A minibinder for a marmot ferritin-like protein

The surface this binder covers is mostly helical, with a short stretch of loop, and mixes aromatic, aliphatic and charged side chains. It belongs to ferritin heavy chain A-like from Marmota.

Target sequence: MAEQEEEEENKGPISEECIAPINQLAARQLHMGDAYLFMASCYKEEMEIPCFVIFFEDQAEVKRFQAKRFIRYLRKRQGTVCLPNIERPEIGNWGNAIEALTSALQMENVITKNLEDLNTLATNANDAGLLKFLKDFLIKQKRNTDYLELQISYEHQSEEMRRQETSEMTS

The 73-residue starting binder: MSAEDRYKVNSNLVFVKHPLPKKLRQRIAKEYIKWLKRELRENPDLSKKDKKELKDIIKALEKVYRTGKKLGE

Backbone model:
């Protein structure tokens, strides 16, 4: 099989410095999936806003799928899979929709930072394959965090309007 | 319609205006239509004006479900 000049570009082992960050991202994606599933379950009856439940359930599946892609990619690049433990935020302390959505955004922002840091490592290593692999994740992260920010902004506006309406005296 | 009912209606509308994936938007529109139809049947606090508003929203959401395009047409 050495008859052709099979270039080793993007087919060789992944750089050692990328292995732990990829394992971290896979674990954080699984953790985020569990968080979304819990949000969907906890708020189903209480919120009575079907769009939140559907969004959270969809995102839970997306995150689990994303984690599988990271694991498969790491194996393809001959990296060892070793998922670290991720400390969970306390799930039951979300008092309302704003707090739940803000917690989700905070967790997604950690994933975004980890993706950006890995992208920098891949750039420094001249790993075109890893850069190509990460591109879709970065685009999807931006879209998801933009949505979360938009919904949070609406919830703040709605809360402010309700507070003002209550404080306006008709006496 | 109560202030809480108005909030729920408006909060759900944000989802269908956002550039979410087409399939997700269509799933949301389908379930939101079901929820609005239930409100029309079961909510005793809806005026004639409220009912017309919700029916207009349902009609717009049926277009979202059929086409996958964002609410706003």

Every structure and outcome here is computed, and no binding has been measured. Each design mutates the parent sequence, meaning the best binder so far, and is compared with it.

Problem: What does Ser11 to Thr do in the binder's first helix?

Solution: Predicted affinity decreases, and the docking becomes uncertain. Ser11 lies against target Ile49 and Tyr154 and hydrogen bonds to Gln151 and Glu155. Threonine keeps the hydroxyl, but its extra methyl may fit poorly in these surroundings.

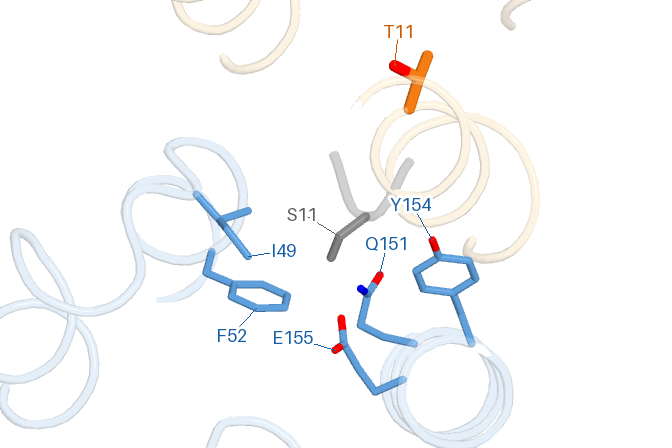
Ser11 to Thr overlaid on the parent pose near target Ile49, Tyr154 and Glu155, with the old side chain gray, the new orange and target residues blue. The close-ups each come from a single predicted structure, whose polar contacts are dashed; some don't hold up in repeat predictions, and the text doesn't count them.

Problem: How does Leu24 to Phe fare in the second helix?

Solution: It is predicted to bind more weakly, with no reliable placement. Leu24 rests against target Asp58, where a rigid ring may be harder to accommodate.

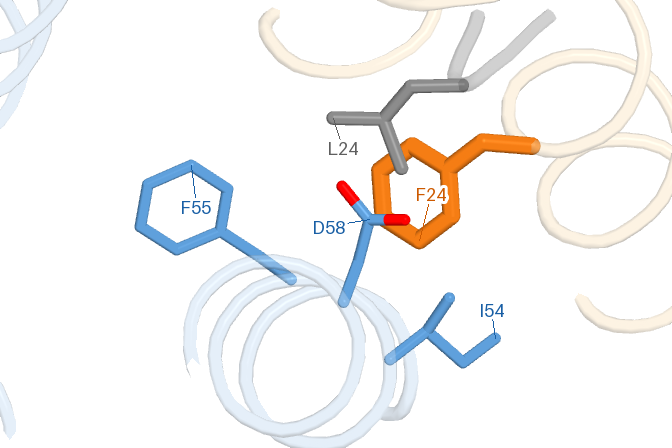
Leu24 to Phe near target Ile54, Phe55 and Asp58.

Problem: What about Arg27 to Pro, in the same helix?

Solution: This is predicted to destabilize the complex greatly, leaving no dependable pose. Proline cannot replace Arg27's salt bridge to target Asp58, and it probably distorts the helix too.

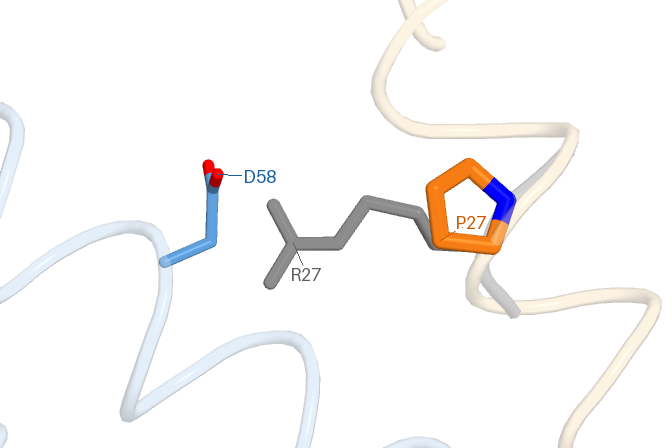
Arg27 to Pro overlaid on the parent pose near target Asp58.

Problem: What if Tyr7 to Asn, Lys8 to Leu, Ser11 to Arg and Asn12 to Met come together?

Solution: The set is expected to hurt, and its pose is unresolved. In the parent, Tyr7 and Ser11 hydrogen bond to target Glu155, Lys8 pairs with Glu48, and Asn12 bonds to the Cys51 backbone. Disrupting this polar network is a plausible cause, though no single mutation can be blamed.

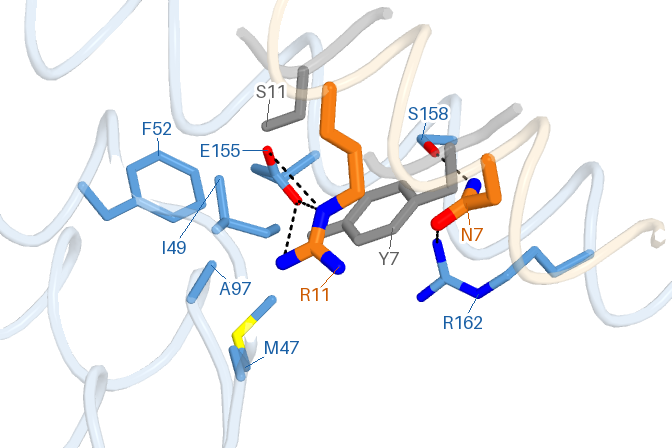
Ser11 to Arg and Tyr7 to Asn near target Ile49, Phe52 and Glu155.

Problem: What follows from Ile28 to Gln in the second helix?

Solution: Predicted affinity increases. Like isoleucine, glutamine packs against target Cys51 and Ile54, but its amide adds a hydrogen bond to the Cys51 backbone, which likely explains the gain. Binder Leu24 also reaches target Ile54. This becomes the parent sequence.

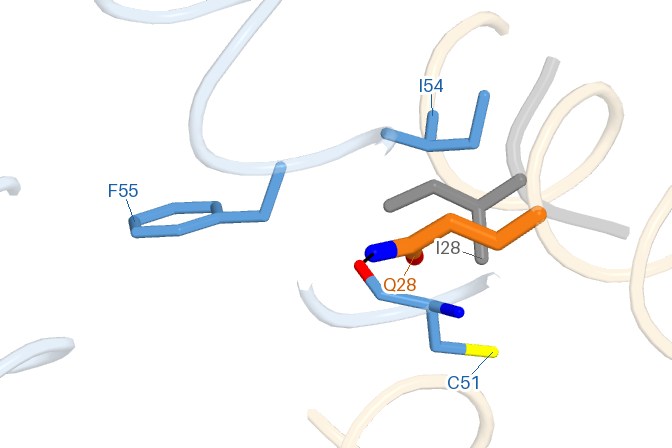
Ile28 to Gln near target Cys51, Ile54 and Phe55.

Problem: How do Ser11 to Tyr, Asn12 to Phe, Gln28 to Lys and Glu31 to Ala combine?

Solution: They are predicted to diminish binding sharply, and no convincing pose emerges. The new rings may crowd the site, while the residues that hydrogen bond to target Glu155 and Cys51 are replaced. Alanine also has less to offer target Ile54 than Glu31 does.

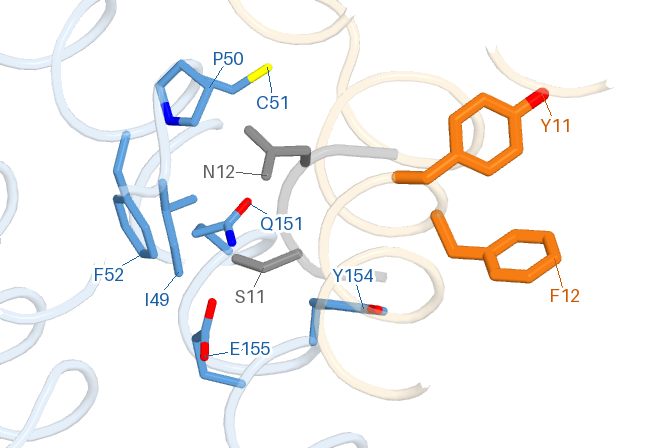
Ser11 to Tyr and Asn12 to Phe overlaid on the parent pose near target Pro50, Cys51 and Glu155.

Problem: What does Phe15 to Met do in the first helix?

Solution: The design is predicted to bind far more weakly. Phe15 sits against target Cys51, Phe52, Phe55 and Gln151, whereas methionine meets Tyr147, Leu150 and Gln151 in a shifted pose. Binder Glu4 gains a salt bridge to target Arg162, but Tyr7 loses Ile49 and Glu155. In this sequence, the ring seems to hold the helix in place.

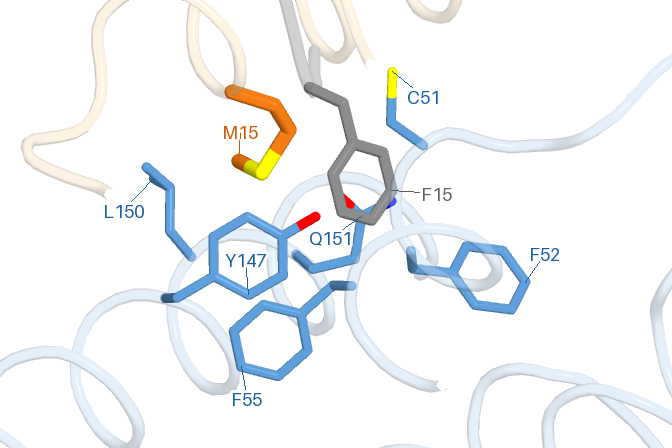
Phe15 to Met near target Phe52, Phe55 and Tyr147.

Problem: What comes of Tyr7 to Met, Lys8 to Trp, Ser11 to Val and Gln28 to Val?

Solution: Predicted affinity drops steeply, and the placement is doubtful. Lys8 only grazes target Ile49, but Tyr7 and Ser11 hydrogen bond to Glu155, and Gln28 to Cys51. Their nonpolar replacements cannot, which may account for the loss.

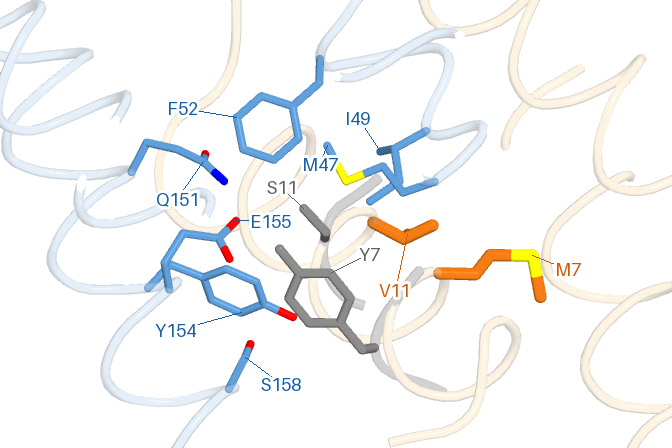
Tyr7 to Met and Ser11 to Val overlaid on the parent pose near target Ile49 and Glu155.

Problem: Does Pro44 to Lys, in a binder loop, matter?

Solution: It is expected to hurt badly, with no trustworthy docking. Pro44 has no lasting contact with the target, so contacts do not explain this. Its rigidity may support the binder's fold.

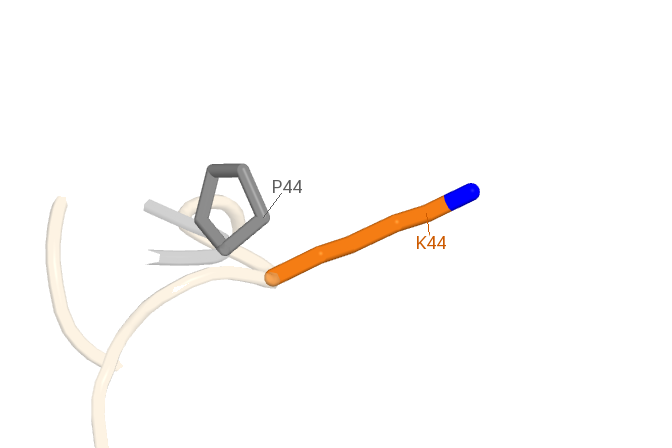
Pro44 to Lys overlaid on the parent pose, with no target residue close enough to draw.

Problem: How does Ser11 to Asn fare?

Solution: The mutation is predicted to destabilize the complex severely, and the pose is uncertain. Serine touches target Ile49 and bonds to Glu155. Asparagine is also polar, but its larger amide may not suit the space.

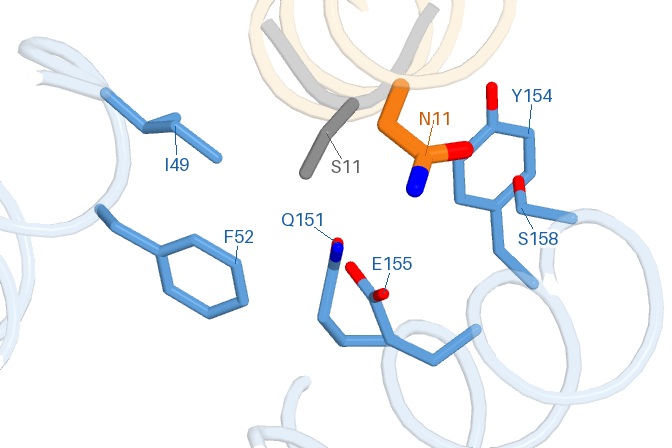
Ser11 to Asn overlaid on the parent pose near target Ile49, Gln151 and Glu155.

Problem: And its neighbor, Asn10 to Tyr?

Solution: Much weaker binding is predicted, without a settled pose. Asn10 lies against target Tyr154, where a second ring might collide instead of stacking.

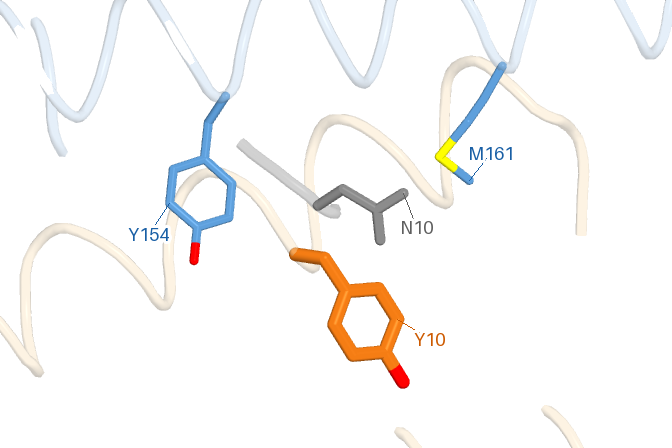
Asn10 to Tyr near target Tyr154 and Met161.

Problem: What happens with Ser11 to Thr, Val14 to Phe, Phe15 to Met and Glu42 to Arg?

Solution: Together they are predicted to boost binding. Thr11 gives up serine's bond to target Glu155, but adds packing on Phe52 and Tyr154 and a backbone-mediated hydrogen bond with Tyr154. Phe14 keeps valine's contact with Tyr154 and reaches Gln151. Met15 occupies the patch of target Cys51, Phe52 and Phe55, while position 42 stays clear of the target.

Thr11 and Met15 are each unfavorable alone in earlier parents, so context matters. Perhaps a bigger residue at 14 complements a flexible one at 15, but no design isolates that. All four mutations enter the parent sequence.

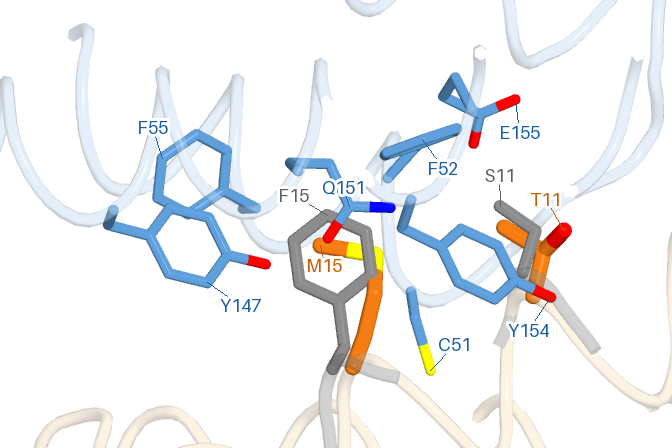
Phe15 to Met and Ser11 to Thr near target Phe52, Phe55 and Tyr154.

Problem: What does Pro21 to Ser do in the loop between the first two helices?

Solution: This design is predicted to bind more tightly. Neither residue steadily touches the target, so a more flexible loop may be letting its neighbors settle. Binder Leu20 now meets target Arg143, His18 gains a backbone-mediated hydrogen bond with Tyr147, and Met15 reaches Gln151, although contacts from Thr11 to Ile49 and His18 to Leu150 disappear. Ser21 is carried forward.

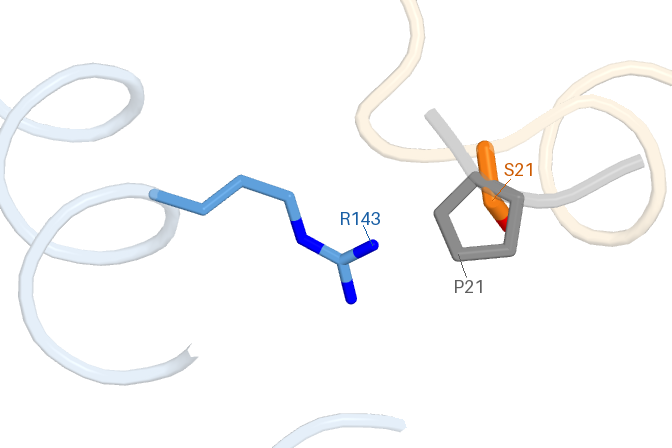
Pro21 to Ser near target Arg143.

Problem: How do Met15 to Phe, Pro19 to Ala, Gln28 to Leu and Glu39 to Leu perform?

Solution: Predicted affinity decreases. Leu28 keeps the packing on target Cys51 and Ile54 but loses the hydrogen bond. Phe15 lacks methionine's contact with target Tyr147, His18 loses its bond there, and position 19 still only brushes it. These losses apparently outweigh removing Glu39's like charge beside target Glu48, which now pairs with binder Lys8.

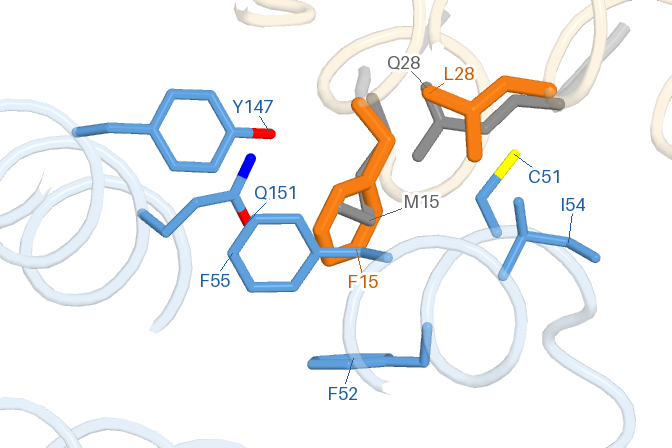
Met15 to Phe and Gln28 to Leu near target Cys51, Ile54 and Tyr147.

Problem: What about Val16 to Ile in the first helix?

Solution: It is predicted to diminish binding. Either residue only skims target Cys51. Binder Lys8 loses its hydrogen bond to the target Met47 backbone while packing is gained elsewhere, so the contacts give no clear reason.

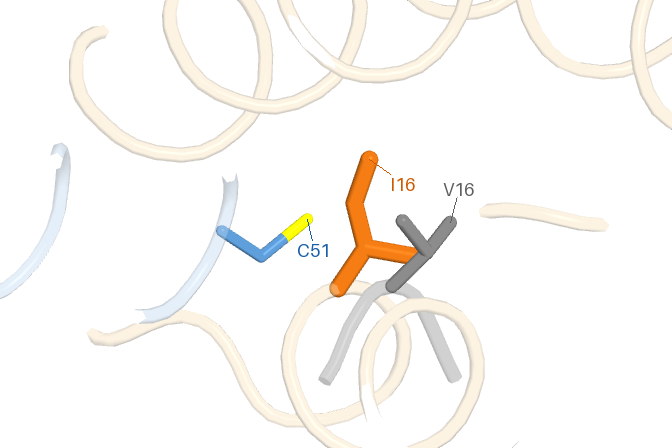
Val16 to Ile near target Cys51.

Problem: What results from Thr11 to Ser, Phe14 to Leu, Met15 to Phe and Gln28 to Met?

Solution: Predicted affinity falls sharply, with no credible pose. The mutations rework the packing from target Phe52 across to Tyr154 and remove the amide that bonds to Cys51. Their separate effects are unknown.

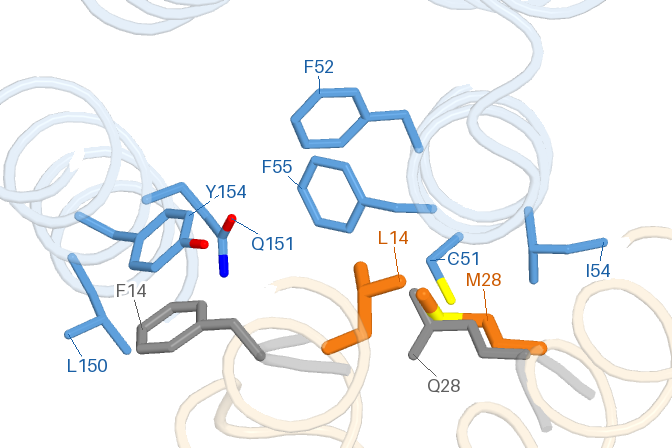
Phe14 to Leu and Gln28 to Met overlaid on the parent pose near target Cys51, Leu150 and Tyr154.

The best design overall carries Ser11 to Thr, Val14 to Phe, Phe15 to Met, Pro21 to Ser, Ile28 to Gln and Glu42 to Arg. It is predicted to bind far more tightly than the starting binder, with a confidently modelled interface.

Its sequence: MSAEDRYKVNTNLFMVKHPLSKKLRQRQAKEYIKWLKRELRRNPDLSKKDKKELKDIIKALEKVYRTGKKLGE

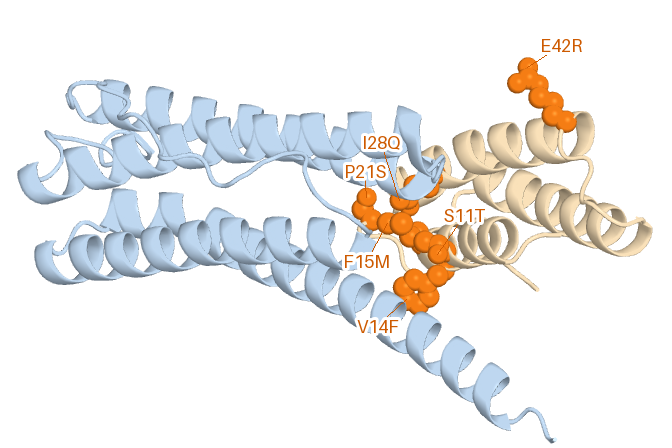
The final complex, with the target pale blue, the binder pale orange and side chains that differ from the start as orange spheres.

The predictions favor a binder that packs against the target's aromatic patch of Phe52, Phe55, Tyr147 and Tyr154, using Thr11, Phe14 and Met15 as a set, with help from Leu20. Around that core they favor well-placed polar groups: binder amides at 12 and 28 for the target Cys51 backbone, Tyr7's hydroxyl for Glu155, and Arg27's positive charge for Asp58. Away from the interface, they prefer serine at binder position 21 and proline at 44. They disfavor aromatic rings at binder positions 10 and 24, side chains larger than threonine at 11, proline at 27, and combinations that trade the hydrogen-bonding residues for nonpolar ones.